Biochemist: Which surface does the binder cover? The target is the toxin component of a Bacillota toxin-antitoxin system, possibly just one domain, and the binder is a nanobody.

Target sequence: MLTDLFLAQLKQWAAEDPEITALLVVGSYARGTNKADSDLDLVILTSRKADMVKGPSFVARFGDVERQQTEEYGACTSVRAWYRDGREIEFGLVEPSWASVPLDSGTHRVLSDGYLVLADKEGLFTDLKL

Starting nanobody: QVQLQESGGGLVQPGGSLRLSCAASGSTFSDYFIGWYRQDPGKGRELVALIVRSGRTEYAGSVKGRFTISRDNAKNTVYLEMSSLKPEDTAVYYCNAERYKFGAIIETFWGQGTQVTVSS

Co-folded model of the target and the binder:
């Protein structure tokens, strides 16, 4: 799932959109424990969360979307996309305050569970102590 | 559906050791954060130790250095090694499994508890 081409697409997306503050991989892909049927979990820190949820056309940047579904997880709204090539990706949209220190216990546990930084325009994750 | 079954509790003298086990039924045990909590009568449950899927651990200050949590995903089992036990460690100990998605708890399961009594 995380090919060099796809990673470049994600990083370019974050770089092009000034309202994207940071982009993370979390979950099994961040830990290197993913299986063939694992979905890819992303966290997008953005000041445009409501707009992106309302108009989630950004998922089409990454391929032909077969199905998508929006789910609420507290401070995170997940846009889950199933692509025609068999990829399953959850785009977890959060406000930048999701990473505000001191971290709430839920955020702390997710980050402690493993994350990779694909973009971090404000240095939120530089030298973060868990 | 995850079911949790604790074992290994009992009566022990101060300074003694016990090993608690939490066996999970279900094929997805490795997907959960596993914790040990304890509860005094009339009080809420307090976190004792937590192990996340990456293997990172957290401990309550009162048990740090004395207790060790570990997990064996092949056996669907989590352990709490308790040493240098004190009377204030007397409590019912509960195993807990939590699944998180994007910072929110989406599933929580509890065992039935096992009594640990530290008394001369």
């Amino acid at each position: 799932m995380l090919t060099d081409l796809f990673l470049a697409q994600l990083k370019q997306w974050a770089a092009e959109d000034p309202e994207i503050t940071a982009l993370l991989v979390v979950g099994s892909y961040a830990r290197g424990t993913n299986k063939a049927d694992s979905d890819l979990d992303l966290v997008i820190l953005t000041s445009r969360k409501a707009d992106m949820v309302k108009g989630p056309s950004f998922v089409a940047r990454f391929g032909d979307v077969e199905r998508q579904q929006t789910e609420e997880y507290g401070a995170c709204t997940s846009v889950r996309a199933w692509y025609r090539d068999g990829r399953e990706i959850e785009f977890g949209l959060v406000e930048p305050s999701w990473a505000s220190v001191p971290l709430d216990s839920g955020t702390h546990r997710v980050l402690s569970d493993g994350y990779l930084v694909l973009a971090d325009k404000e240095g939120l994750f530089t030298d973060l102590k868990l | 559906q995850v079911q949790l079954q604790e074992s290994g509790g009992g009566l022990v003298q101060p300074g003694g050791s016990l090993r608690l086990s939490c066996a999970a039924s279900g094929s997805t045990f490795s997907d959960y954060f596993i914790g040990w909590y304890r509860q005094d009568p009339g009080k809420g449950r307090e976190l004792v130790a937590l192990i996340v899927r990456s293997g990172r651990t957290e401990y309550a200050g009162s048990v740090k250095g004395r207790f060790t949590i570990s997990r064996d995903n092949a056996k669907n089992t989590v352990y709490l090694e308790m040493s240098s036990l004190k009377p204030e460690d007397t409590a019912v100990y509960y195993c807990n499994a939590e699944r998180y998605k994007f910072g929110a708890i989406i599933e929580t399961f509890w065992g039935q508890g096992t009594q640990v009594t530290v008394s001369s």

Structural biologist: It covers a charged helical patch and the neighbouring strands. Numbering is sequential along each chain, with no antibody scheme. CDR1 and CDR2 face the target's Arg31, Arg109, Ser112 and Asp113, while CDR3 lays Phe102 among its Val43, Tyr73 and Cys76. Every structure and effect here comes from comparing computed predictions, and none is measured.

Biochemist: If p.Leu50Trp, p.Arg53Glu and p.Arg56Asn go into CDR2, is the predicted complex more or less stable?

Structural biologist: Much more stable, and this becomes the running best. Trp50 reaches the target's Arg109, which Leu50 does not. Glu53 replaces a like-charge encounter with the target's Arg31 with a salt bridge, although it gives up Arg53's bridge to Asp113. Asn56 hydrogen-bonds to the target's Ser112 backbone, whereas Arg56 extends to Leu130. Binder Glu58 also pairs with Arg109. Better charge matching plausibly helps, but the three substitutions share the credit.

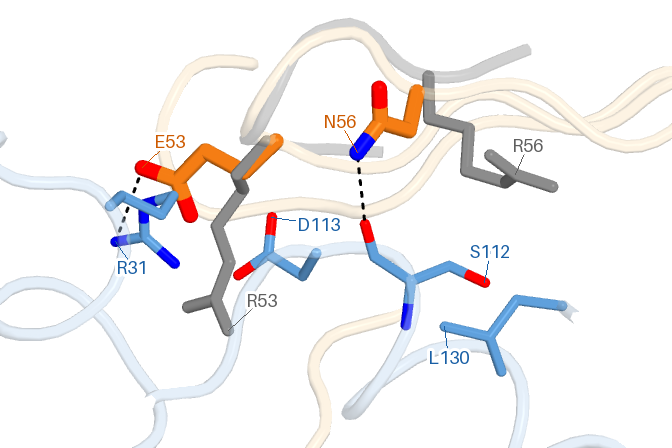
Substitutions p.Arg53Glu and p.Arg56Asn near target Arg31, Ser112, Asp113 and Leu130, with old side chains gray, new ones orange and target residues blue. In every panel, a dashed line is a polar contact in that particular model; the text goes by what most predictions agree on, which may be fewer bonds.

Biochemist: Up, down or flat: predicted binding after p.Glu58Asp in CDR2?

Structural biologist: Down, so Glu58 stays. Aspartate keeps the charge but is one carbon shorter. It loses the salt bridge to the target's Arg109 and only grazes His108, suggesting that reach matters in this background.

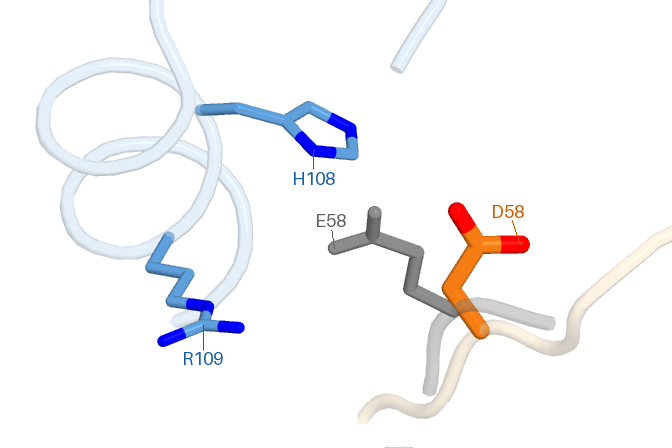
Substitution p.Glu58Asp beside target His108 and Arg109.

Biochemist: Is the design with p.Asn56Thr, p.Phe102Trp and p.Ile106Thr a stronger predicted binder than the running best?

Structural biologist: No, far weaker, and it is dropped. The substitutions alter CDR2's hydrogen bond donor to the target's Ser112 and two CDR3 side chains resting against Tyr73. The complex cannot be modelled reliably, so the new contacts and the culprit are unknown.

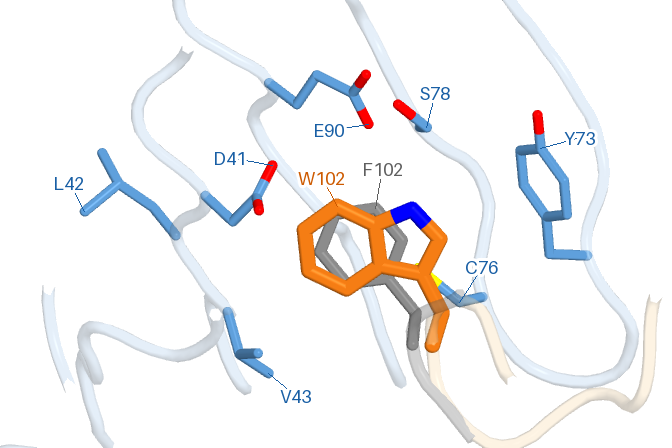
Substitution p.Phe102Trp with target Val43, Tyr73, Cys76 and neighbouring strand residues.

Biochemist: Are p.Tyr100Gln and p.Gly103Asn in CDR3 predicted to be favourable for binding?

Structural biologist: No, unfavourable, and neither is kept. Gln100 trades tyrosine's hydrogen bond to the target's Arg109 for one to the Gly106 backbone. Asn103 adds bonds to the target's Tyr73, Trp98 and Thr107, where glycine hardly touches the surface. However, binder Val52 and Glu58 lose Arg109, so the local gains may come at CDR2's expense.

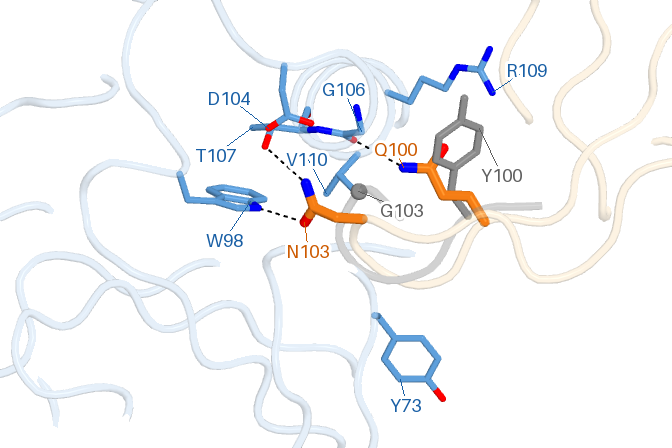
Substitutions p.Gly103Asn and p.Tyr100Gln near target Tyr73, Trp98, Gly106, Thr107 and Arg109.

Biochemist: With p.Ile105Val in CDR3, does the modelled complex gain or lose stability?

Structural biologist: It is about equally stable, and Ile105 stays. Neither residue makes lasting contact with the target, so trimming a methyl group has little to disturb.

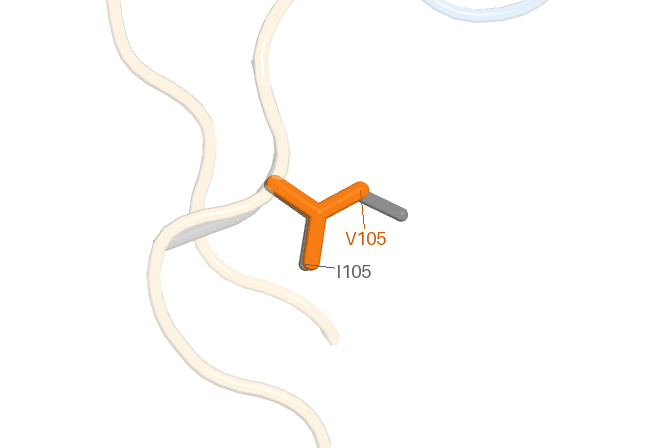
Substitution p.Ile105Val, with no target residue close enough to draw.

Biochemist: And expected binding after p.Glu107Gly, further along CDR3: up, down or flat?

Structural biologist: Down, so Glu107 stays. Neither residue engages the target consistently, and the contacts offer no explanation. Glycine might make the loop too flexible, but that is conjecture.

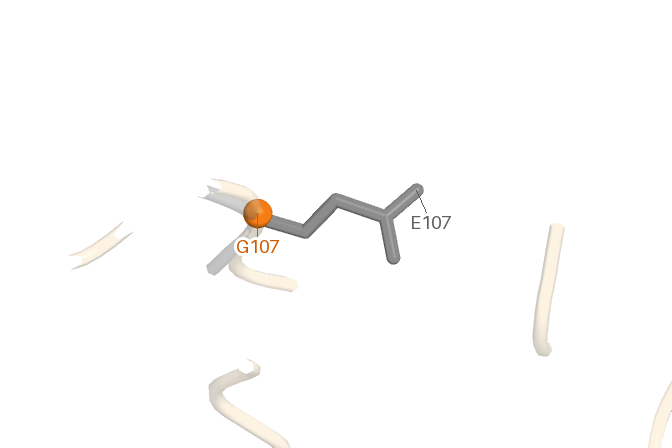
Substitution p.Glu107Gly, with no target residue in drawing range.

Biochemist: Does p.Phe102Trp alone give a stronger predicted binder than the running best?

Structural biologist: No, a weaker one, so Phe102 stays. Tryptophan keeps most of phenylalanine's contacts, including the target's Val43, Tyr73 and Cys76, but loses Asp41. Next door, binder Lys101 loses its salt bridges to the target's Asp39 and Asp41. The larger ring probably shifts the loop tip.

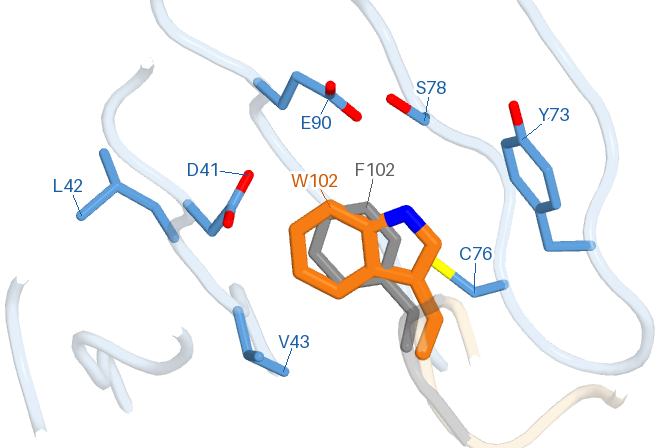
Substitution p.Phe102Trp among target Asp41, Val43, Tyr73, Cys76 and Glu90.

Biochemist: Do the predictions favour p.Phe33Gly, p.Ser54Lys and p.Gly103Ala, one in each CDR?

Structural biologist: No, the set is unfavourable and is discarded. Gly33 gives up the ring lying against the target's Arg109 and Asp113. Lys54 loses one of serine's bonds to Asp113 and puts positive charge near the target's Arg31. Ala103 gains contact with the target's Trp98, but binder Phe102 loses its backbone bond to that residue. Any of these could contribute.

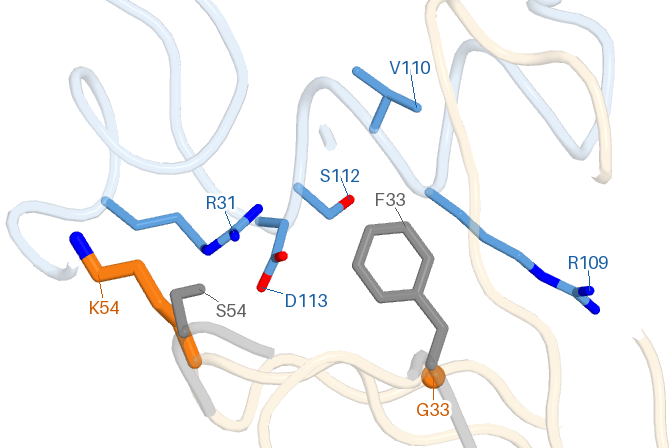
Substitutions p.Ser54Lys and p.Phe33Gly near target Arg31, Arg109 and Asp113.

Biochemist: If p.Val52Tyr goes into CDR2, is the computed complex more or less stable?

Structural biologist: Much less stable, so Val52 stays. Tyrosine keeps valine's contacts with the target's Arg109 and Asp113 and adds Ser112. Yet binder Glu58 loses its bridge to Arg109, and binder Ser54 rearranges its bonding to Asp113. The ring seems too bulky for this spot against the helix.

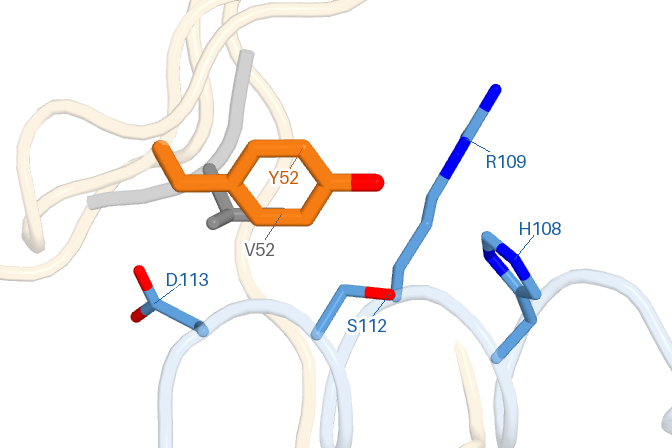
Substitution p.Val52Tyr against target His108, Arg109, Ser112 and Asp113.

Biochemist: Which way does predicted binding go after p.Phe33Trp, p.Glu53Leu and p.Tyr100Leu?

Structural biologist: Sharply down, and none is kept. Trp33 adds a hydrogen bond to the target's Asp113, but Leu53 cannot form a salt bridge with Arg31, and Leu100 loses Gly106 and the bond to Arg109. Binder Val52 also loses its hold on the helix. Removing the charge pair may hurt, though this design cannot separate the effects.

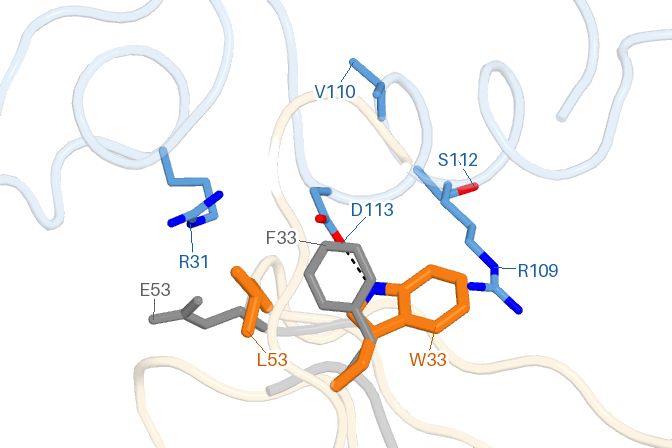
Substitutions p.Phe33Trp and p.Glu53Leu near target Arg31, Arg109 and Asp113.

Biochemist: Is the design with p.Phe33Leu, p.Tyr100Gln and p.Phe102Ser expected to bind more strongly than the running best?

Structural biologist: No, far more weakly, so it is set aside. It removes two rings from around the target's Arg109 and another from the strands. Losing so much nonpolar surface could explain that, but no trustworthy binding arrangement emerges to show the new contacts.

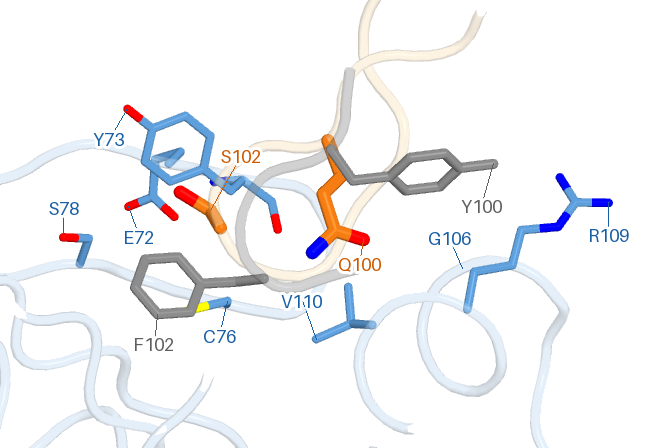
Substitutions p.Phe102Ser and p.Tyr100Gln, superimposed on the running best's pose, near target Tyr73, Cys76, Gly106 and Arg109.

Biochemist: Are p.Lys101Asn and p.Phe102Tyr in CDR3 a favourable change in the predictions?

Structural biologist: No, unfavourable, and the running best stands. Asn101 hydrogen-bonds to the target's Tyr73 but forfeits lysine's salt bridges to Asp39, Asp41 and Glu90. Tyr102 bonds to the target's backbone at Leu42 and Glu90 while losing contact with Asp41 and Ser78. The new bonds apparently do not repay the losses.

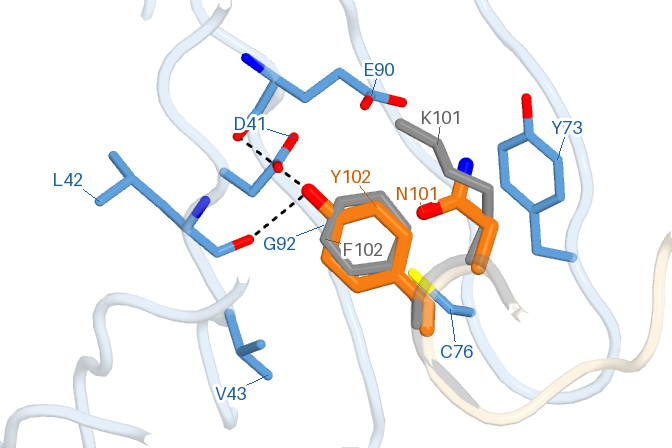
Substitutions p.Phe102Tyr and p.Lys101Asn near target Asp41, Leu42, Tyr73 and Glu90.

Biochemist: With p.Ile34Met in CDR1 and p.Glu58Asp together, is the predicted complex more or less stable?

Structural biologist: More stable, and both enter the running best. Asp58 again gives up the target's Arg109 and only brushes His108, but binder Trp50 now also lies against His108 and Ser112. Since p.Glu58Asp alone fares worse, Met34 appears to make the difference. Like isoleucine, it makes no steady target contact, so it may act by adjusting the nanobody's internal packing.

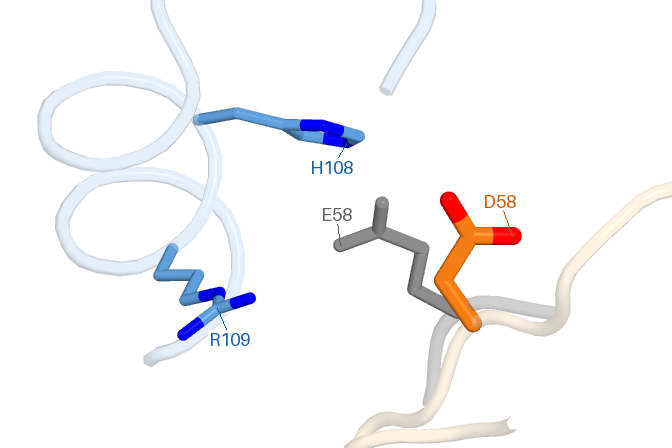
Substitution p.Glu58Asp with target His108 and Arg109.

Biochemist: Up, down or flat for modelled binding after p.Asp58Thr?

Structural biologist: Down, so Asp58 stays. Both residues merely skim the target's His108, but with threonine binder Trp50 loses Ser112. The effect may be indirect, or reflect removing negative charge near the target's Arg109.

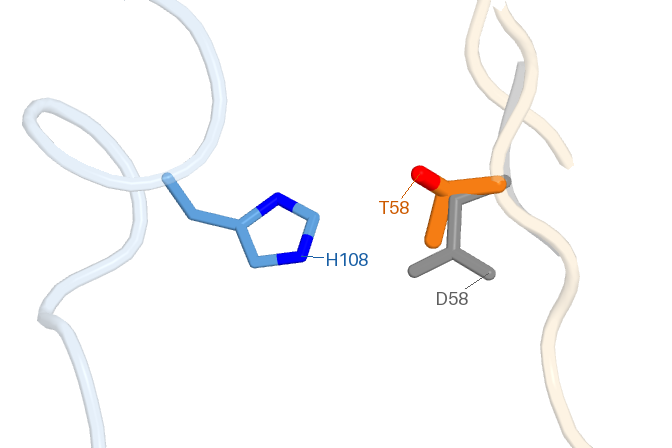
Substitution p.Asp58Thr beside target His108.

Biochemist: Is the p.Tyr100Ile design a stronger predicted binder than the running best?

Structural biologist: Yes, stronger, and it becomes the running best. Isoleucine keeps tyrosine's contact with the target's Gly106 and Arg109, although hydrogen bonds to Arg109 from both position 100 and binder Tyr37 disappear. The contacts alone do not explain the gain. The branched side chain may fit more snugly; leucine and glutamine appear here only alongside other substitutions, so they make poor comparisons.

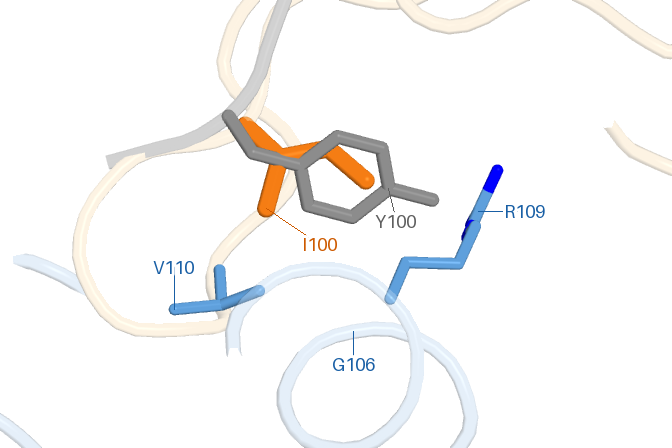
Substitution p.Tyr100Ile near target Gly106, Arg109 and Val110.

Biochemist: Are p.Phe102Pro and p.Gly103Met predicted to favour binding?

Structural biologist: No, they are strongly unfavourable and are dropped. Pro102 touches the target's Val43, Cys76 and Trp98 but leaves much of phenylalanine's site empty. Having no backbone NH, it cannot donate a hydrogen bond, and the bond to Trp98 is gone. Met103 reaches the target's Ala75 and Trp98, evidently without rescuing the pair.

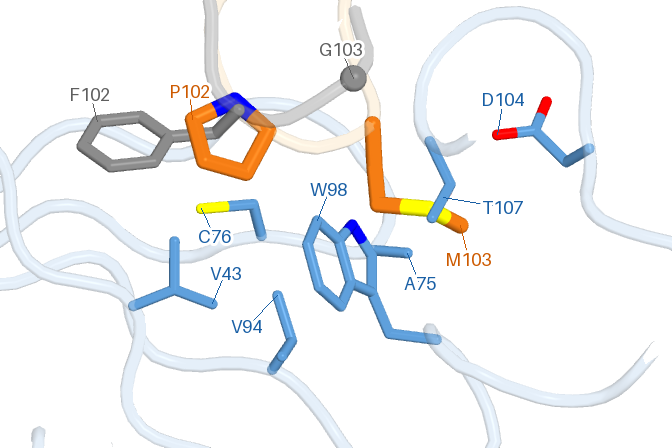
Substitutions p.Phe102Pro and p.Gly103Met near target Val43, Ala75, Cys76 and Trp98.

Biochemist: If p.Asn56Tyr goes into CDR2, is the computed complex more or less stable?

Structural biologist: Much less stable, so Asn56 stays. Tyrosine abandons the hydrogen bond to the target's Ser112 backbone, instead resting against Ser112 and Leu130 and bonding to the Leu130 backbone, much like the original arginine. Asparagine's short-range bond seems worth more than this extra reach.

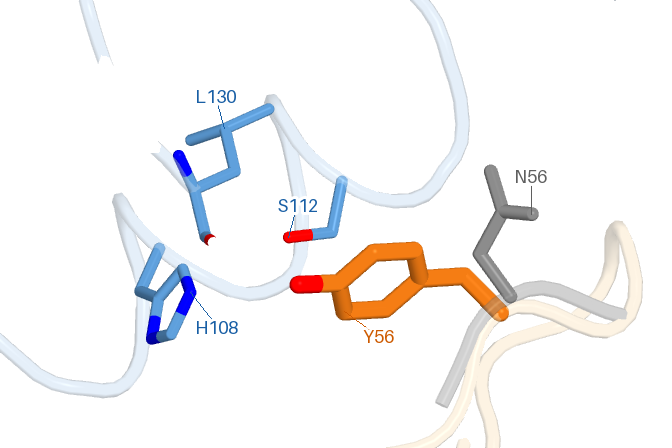
Substitution p.Asn56Tyr near target His108, Ser112 and Leu130.

Biochemist: Which design is best overall?

Structural biologist: The one combining p.Ile34Met, p.Leu50Trp, p.Arg53Glu, p.Arg56Asn, p.Glu58Asp and p.Tyr100Ile. Its interface is modelled with confidence, and it is predicted to bind far better than the starting nanobody.

Final sequence: QVQLQESGGGLVQPGGSLRLSCAASGSTFSDYFMGWYRQDPGKGRELVAWIVESGNTDYAGSVKGRFTISRDNAKNTVYLEMSSLKPEDTAVYYCNAERIKFGAIIETFWGQGTQVTVSS

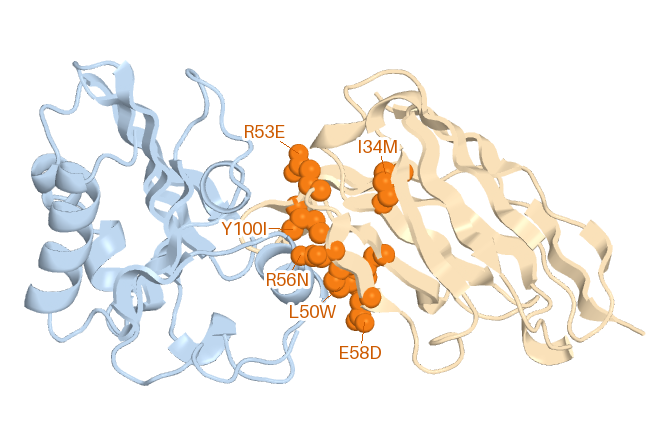
The whole final complex, with the target pale blue, the binder pale orange and side chains that differ from the start as orange spheres.

Biochemist: What does this target want from a binder?

Structural biologist: On the helical patch, the predictions favour surrounding the target's Arg109 with nonpolar side chains, namely binder Phe33, Trp50, a compact Val52 and Ile100, while binder Glu98 supplies a salt bridge. They favour an acid at binder position 53 facing the target's Arg31, and small polar residues at 54 and 56 bonding to Asp113 and Ser112. Asp58 is favoured only in company with Met34.

On the strands, they favour binder Phe102 across the target's Val43, Tyr73 and Cys76, with Lys101 pairing with Glu90, and Ala104 and Ile106 against Tyr73. Every design replacing binder Phe102 or Gly103 fares worse, though mostly in combinations. The predictions argue against tyrosine at binder positions 52 and 56, tryptophan at 102 and glycine at 107, and against adding contacts that cost a neighbouring residue its own.